The target was an EfeO-type cupredoxin-like domain-containing protein, with this sequence: MKAIQARAALPLTAALLLVGCASGGGSPGASTAQGTATASATATETTTATTAGAAITIKDFDYGAPLTVAPGAVVTVTNKDTAGHTVTVDDGSAFDVNVRGNGGTATFTAPSLPGTYPYHCTYHPNMHGTLTVK

The starting binder was this nanobody, numbered sequentially along its chain: QVQLVEYGGGSVQAGGYLRLSCVASGSTSSIIITGWYRQAPGKERELVASITRGGSTNYADSVKGRFTISRDNAKNTVYLQMNSLKPEDTAVYYCAADSRLLPGGLYWGQGTQVTVSS

The two are predicted to dock like this:
């Protein structure tokens, strides 16, 4: 198996701090750092408009096409139904996310070991999907 | 923290069998998948088999029908039964665990040597 570098989580502007400004902190010693870019310590910012992220879109009680992802990829789930849904692995606890209806979103990290991972909705037992990690 | 220790490696003749054990300790409830990898000299490390907490298994094509992965939750142990061994199975075998404590990564054991002579 090749080692595949999964990109870190999508950049989420978790805190918008400040800009431009800098400034300001009231440091004793009269030395003020300026221009410090706000960075989420975990996010990598990229200007590439890549849409190659792994995504599941739920609509009409259906998870859509089977998805294949790299080990450890971050998967984004968007729920377009009014009902709430989950993405819950059938066997074990590798992933289990609750996604609110009406456009709610959630993310999970795909398993780190390759394999085929069937999943379901815990609210709607006949909703099924498959996540393949390779 | 999760720690993994492999047992059961050794030397056998082709056609023989071995059973490897991977004993987990530490935050074992965080483990969601356990797998066995192997690395032969000069080769990349490859997945051999994996088992989820719920018992679902996956196997590399090269070992299907010969190797069986299983688990004993009470002992925090995952086994690899290796039957019909071939010289090509000679490698260091590593246990690996996918844990909620290390998303996107794996905990690794130190490895145990398996040698199959013809």
């Amino acid at each position: 198996m090749k080692a595949i570098q999964a990109r870190a989580a999508l950049p989420l502007t978790a805190a918008l701090l400040l800009v431009g400004c800098a400034s300001g902190g009231g440091s004793p010693g009269a030395s003020t750092a300026q221009g410090t870019a706000t960075a989420s310590a975990t996010a990598t910012e990229t200007t590439t408009a890549t849409t190659a992220g792994a995504a599941i879109t739920i609509k009409d009680f259906d998870y859509g096409a089977p998805l294949t992802v790299a080990p450890g990829a971050v998967v984004t789930v968007t729920n377009k139904d009014t009902a709430g849904h989950t993405v819950t692995v059938d066997d074990g606890s590798a992933f289990d996310v609750n996604v609110r209806g009406n456009g709610g979103t959630a993310t999970f990290t795909a398993p780190s070991l390759p394999g085929t991972y069937p999943y379901h909705c815990t609210y709607h037992p006949n909703m099924h999907g498959t996540l393949t990690v390779k | 923290q999760v720690q993994l220790v492999e047992y059961g490696g050794g030397s056998v003749q082709a056609g023989g069998y071995l059973r490897l054990s991977c004993v987990a300790s530490g935050s074992t409830s965080s483990i969601i998948i356990t797998g066995w990898y192997r690395q032969a000299p000069g080769k990349e490390r490859e997945l051999v088999a994996s088992i989820t907490r719920g018992g679902s298994t996956n196997y590399a094509d090269s070992v299907k029908g010969r190797f069986t992965i299983s688990r004993d939750n009470a002992k925090n142990t995952v086994y690899l039964q290796m039957n019909s061994l071939k010289p090509e199975d000679t490698a260091v075998y590593y246990c690996a665990a996918d844990s909620r404590l290390l998303p996107g990564g794996l905990y690794w054991g130190q490895g145990t040597q398996v040698t199959v002579s013809s």

None of these binders was made or tested, so every structure and every effect on binding is a prediction.

## Variant 1: N58→E

We begin in the binder's CDR2, where N58→E was predicted to bind more weakly than the starting design, our first template. The asparagine had only grazed target P114, G115 and T116. With glutamate, the nanobody could not be placed reliably, so there were no new contacts to inspect. Perhaps a negative charge suited this uncharged stretch poorly.

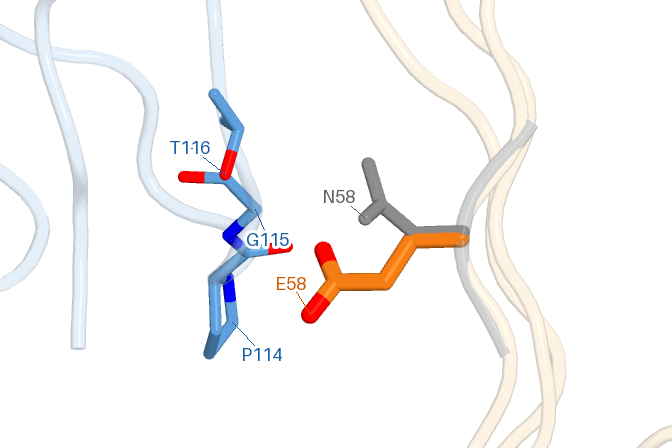
N58→E laid onto the template's pose, with the old side chain in gray, the new one in orange and target P114, G115 and T116 in blue. Here and below, any dashes link polar atoms that lie close in one sampled model; the discussion ignores those that don't recur across predictions.

## Variant 2: N58→F

At the same position, N58→F was also expected to hurt. Asparagine's light touch on target P114 through T116 gave way to an uncertain binding arrangement. Phenylalanine is neutral, but its rigid ring offers no conventional hydrogen bonds and may have been awkward to fit here.

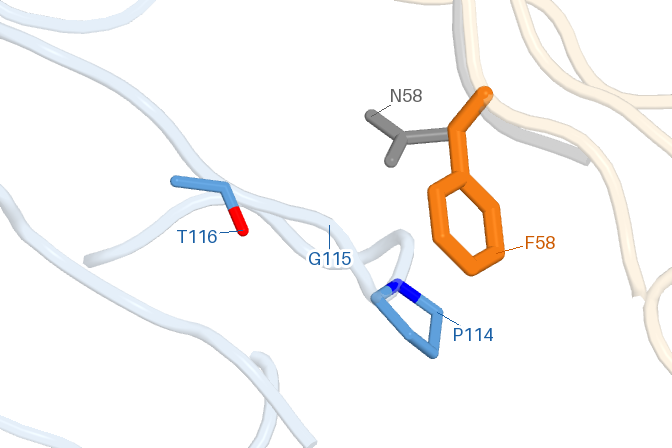
N58→F on the template's pose, beside target P114, G115 and T116.

## Variant 3: T52→Y

Still in CDR2, T52→Y gave a binder predicted to bind more weakly. Threonine had rested lightly against target D91 and Y117, while the tyrosine variant yielded no dependable complex. A light contact need not mean spare room, and the ring may have crowded its neighbors.

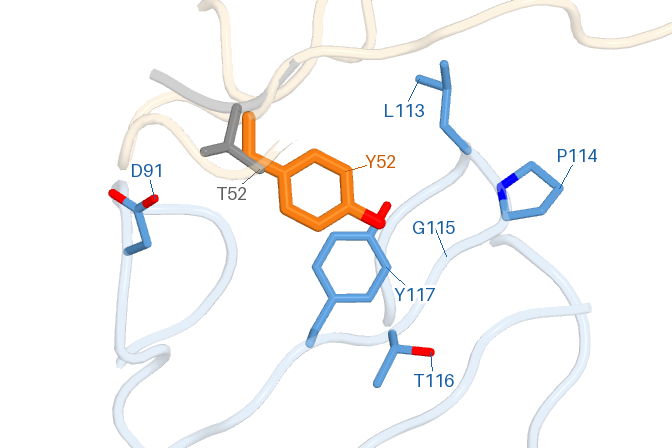
T52→Y on the template's pose, near target D91 and L113 through Y117.

## Variant 4: G54→K

Two residues along, the swap G54→K was expected to hurt, leaving the starting design as the template. Glycine had skimmed target D91 and G92. Lysine might seem a natural partner for that aspartate, yet no convincing placement emerged. The loop may have depended on glycine's small size or backbone freedom.

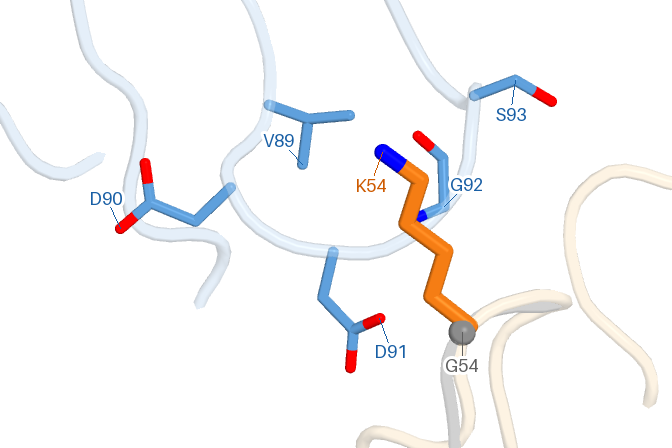
G54→K on the template's pose, alongside target V89 through S93.

## Variant 5: G104→F

Over in CDR3, G104→F was predicted to bind more weakly. The glycine had made only glancing contact with target G72, T109 and S112, and with phenylalanine the binder's position was unresolved. Either the added bulk or a less flexible backbone could have been responsible.

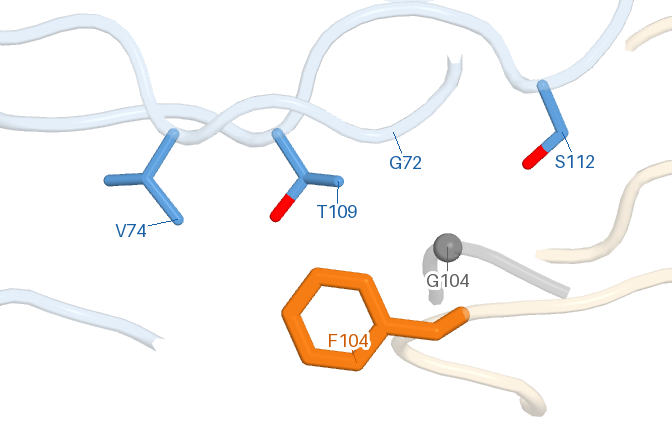
G104→F on the template's pose, among target G72, V74, T109 and S112.

## Variant 6: N58→Q

Back in CDR2, N58→Q was predicted to bind more tightly, and it became the template. Where asparagine had scarcely reached the target, glutamine lay against G115 and T116 and hydrogen-bonded to the T116 backbone. Elsewhere, binder D98 gained a hydrogen bond to target S112.

Consider the three replacements together. Glutamine kept asparagine's neutral amide and added one carbon of reach. Glutamate had similar length but was charged and lacked a side-chain donor, while phenylalanine had no polar group. The likely lesson is that reach and amide chemistry were needed together.

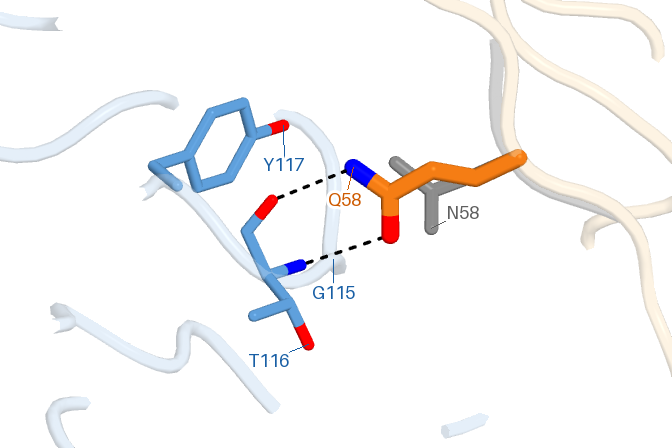
N58→Q with the old binder laid onto the new pose, beside target G115, T116 and Y117.

## Variant 7: R100→H

In CDR3, R100→H was expected to hurt badly. Arginine had formed a hydrogen bond with target S93, whereas the histidine variant had no trustworthy placement. Histidine is shorter and usually neutral, so the loss of reach, positive charge or both may have mattered.

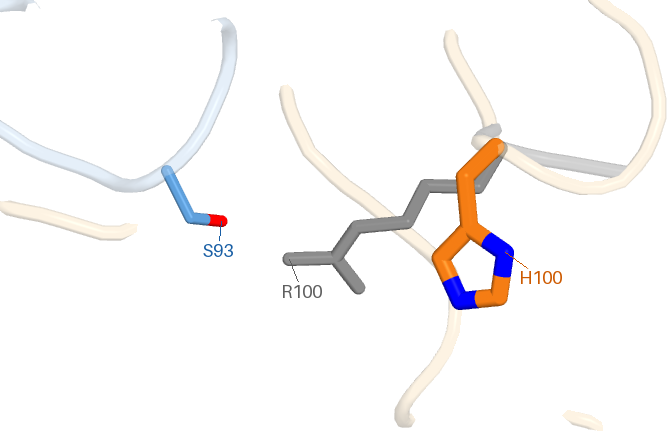
R100→H on the template's pose, next to target S93.

## Variant 8: L106→Q

With L106→Q, also in CDR3, the nanobody was predicted to bind far more weakly. Leucine had nestled against target S112 and L113, and no credible complex remained after the swap. Target L113 also met binder I33 and Y37, suggesting a hydrophobic cluster in which a polar amide would be costly to bury.

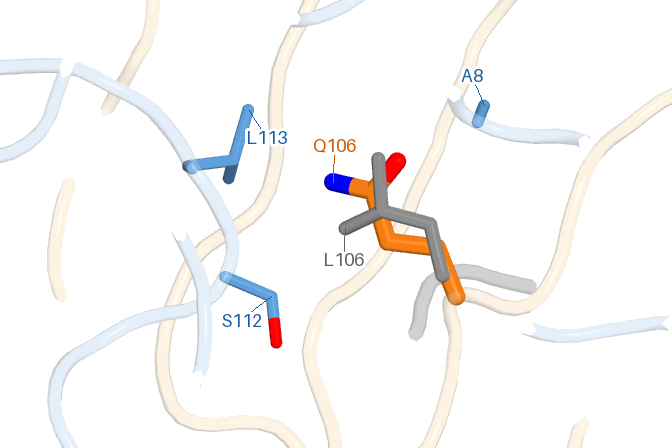
L106→Q on the template's pose, with target A8, S112 and L113.

## Variant 9: L102→V

Next came L102→V in the same loop, predicted to bind much more weakly. Leucine had no consistent contact with the target, and the valine variant could not be positioned with confidence. The contacts did not explain this result, though an effect on the shape of CDR3 was possible.

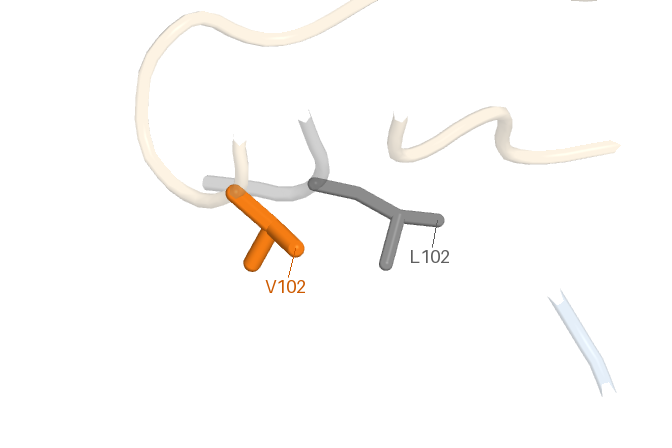
L102→V on the template's pose, with no target residue close enough to draw.

## Variant 10: R53→N

The CDR2 swap R53→N was predicted to bind far more tightly, and it joined Q58 in the template. The long arginine had merely brushed target S93. Asparagine settled against G92 and hydrogen-bonded to both the backbone and the side chain of S93. A compact amide, able to donate and accept hydrogen bonds, plausibly fitted this nearby loop better.

There were losses elsewhere: binder D98 gave up its recently gained bond to target S112 and its packing against L113, and the backbone of binder G104 lost a bond to S112. Apparently the gains outweighed them.

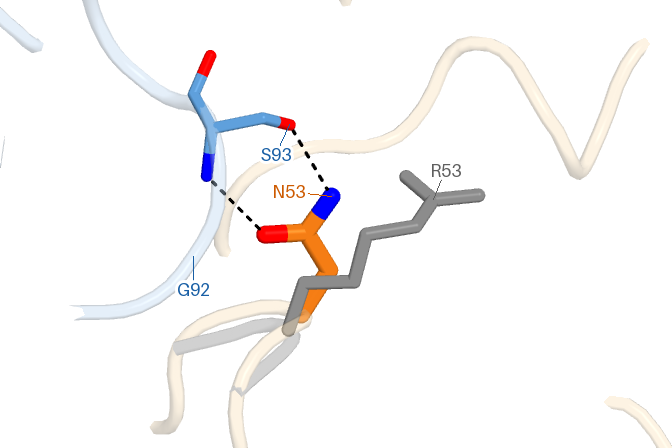
R53→N beside target G92 and S93.

## Variant 11: I32→V

Moving to CDR1, I32→V was expected to help, and it was carried forward with N53 and Q58. Isoleucine had leaned on target A94, while valine met both S93 and A94. Its binder neighbor I33 also gained contact with A94. Trimming one carbon may have let CDR1 sit more snugly against these small residues while staying hydrophobic.

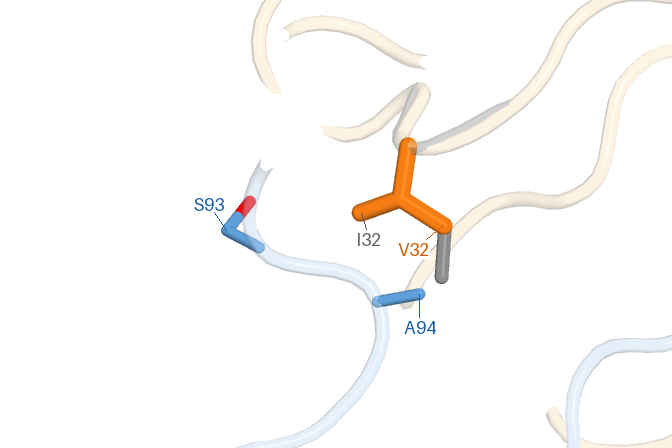
I32→V with the old binder laid onto the new pose, against target S93 and A94.

## Variant 12: L102→F

Returning to CDR3, L102→F was predicted to bind about as tightly as the template, which was retained. The binder shifted on the target, but neither leucine nor phenylalanine made a lasting contact. The position seemed to tolerate a larger hydrophobic group without profiting from it.

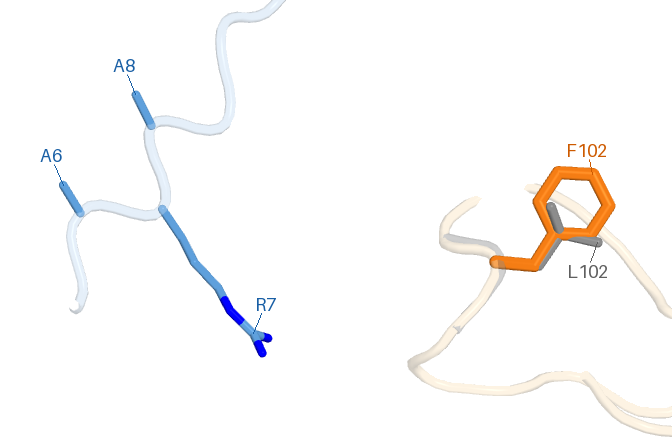
L102→F with target A6, R7 and A8.

## Variant 13: L102→P

Proline at that position, L102→P, was expected to hurt greatly. Like leucine, it had no regular partner on the target, but its neighbors' contacts changed. Binder R100 lost a hydrogen bond to target S93, and the backbone of binder G105 lost one to target S112, although binder D98 gained one to S112. Proline restricts the backbone and may have distorted the loop that presented these residues.

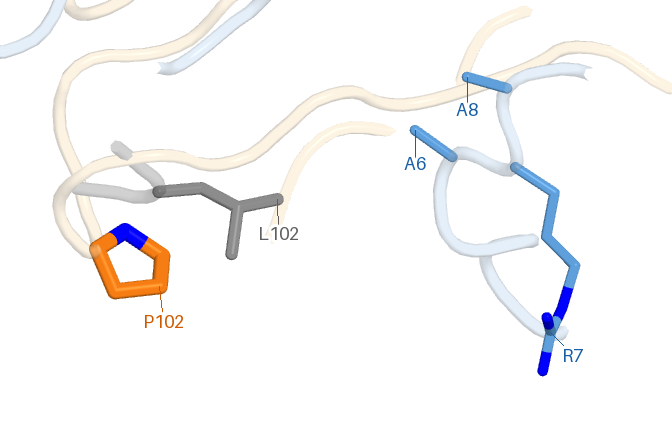
L102→P with target A6, R7 and A8.

## Variant 14: R100→K

The swap R100→K was expected neither to help nor to hurt, and the template kept arginine. Arginine had hydrogen-bonded to the backbone and side chain of target S93, whereas lysine hardly touched it in a shifted complex. Those bonds therefore looked dispensable here. Set beside histidine, lysine suggested that length or positive charge mattered more, although histidine was tried on an earlier template.

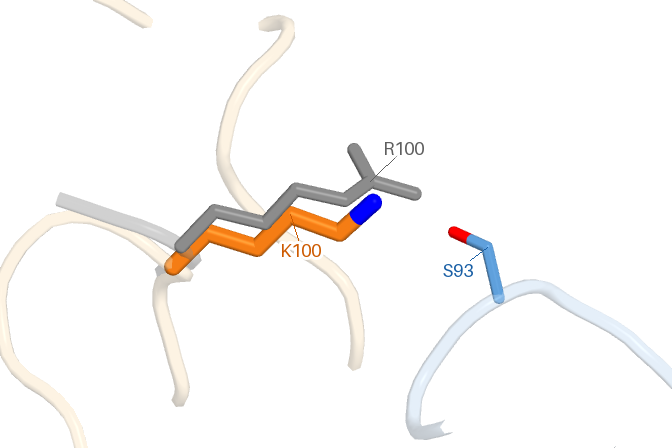
R100→K next to target S93.

## Variant 15: G54→D

In CDR2, G54→D produced a variant predicted to bind far more weakly. Glycine had lain at the edge of target D91 and G92, and aspartate left the binding arrangement uncertain. Repulsion from D91 may have contributed, but lysine had also been unfavorable. A need for glycine's size or flexibility would explain both.

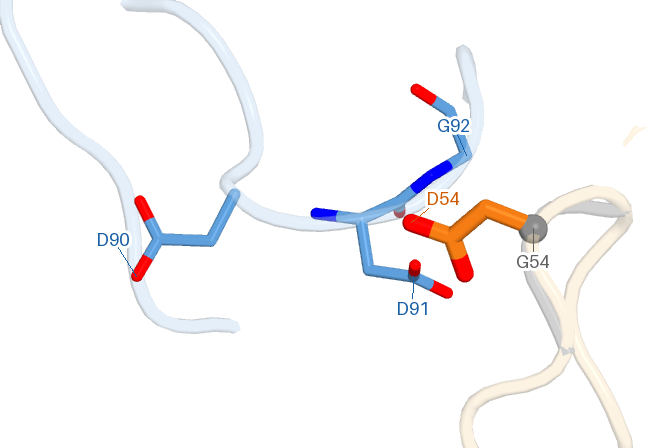
G54→D on the template's pose, alongside target D90, D91 and G92.

## Variant 16: L102→I

For L102→I in CDR3, predicted binding was essentially unchanged, so leucine stayed. The binder shifted, and neither side chain engaged the target consistently. Isoleucine branches near the backbone just as valine does, so branching alone could not explain valine's result. Sufficient hydrophobic bulk may have supported the loop, though valine was tried on an earlier template.

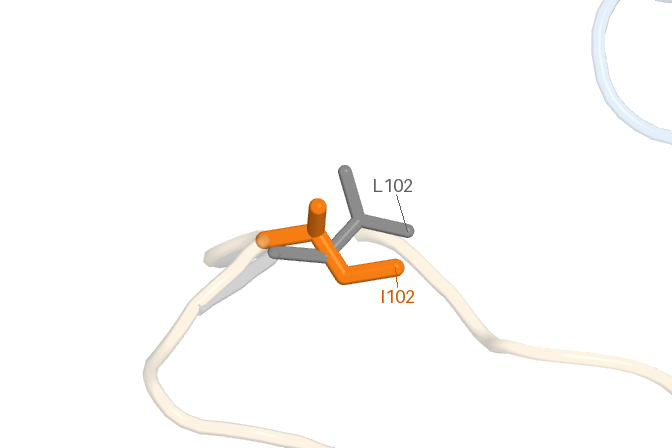
L102→I with the old binder laid onto the new pose and no target residue close enough to draw.

## What this target wants

The best design carried I32→V/R53→N/N58→Q and was predicted to bind far more tightly than the start, with a confidently modelled interface.

Its sequence was: QVQLVEYGGGSVQAGGYLRLSCVASGSTSSIVITGWYRQAPGKERELVASITNGGSTQYADSVKGRFTISRDNAKNTVYLQMNSLKPEDTAVYYCAADSRLLPGGLYWGQGTQVTVSS

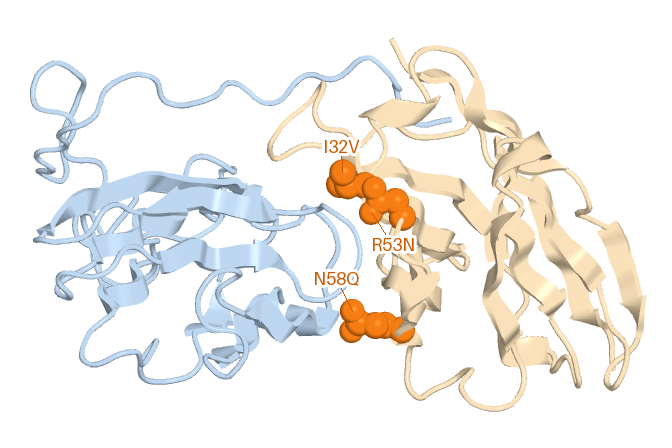
The whole final complex, with the target in pale blue, the binder in pale orange and the side chains of I32→V/R53→N/N58→Q as orange spheres.

So what should we take away? The predictions favored a binder that engaged two stretches of the target, D91 through A94 and P111 through Y117. In CDR2, they favored neutral polar side chains of suitable length: T52 and S56 bonding to target D91, a short amide at 53 for target S93, and a longer amide at 58 for the backbone of target T116.

Hydrophobic residues supplied much of the packing. A compact V32 suited target S93 and A94, while binder I33, Y37, L47 and L106 gathered around target L113. In CDR3, D98 and the G105 backbone held target S112. The predictions also favored a long, positive side chain at binder position 100, and leucine, isoleucine or phenylalanine at 102, even without a steady contact there.

On the binder, they argued against charged replacements for G54, aromatic rings at 52, 58 and 104, glutamate at 58, histidine at 100, valine or proline at 102, and glutamine at 106. What they rewarded was a closer fit from modest, uncharged side chains at positions already touching the target.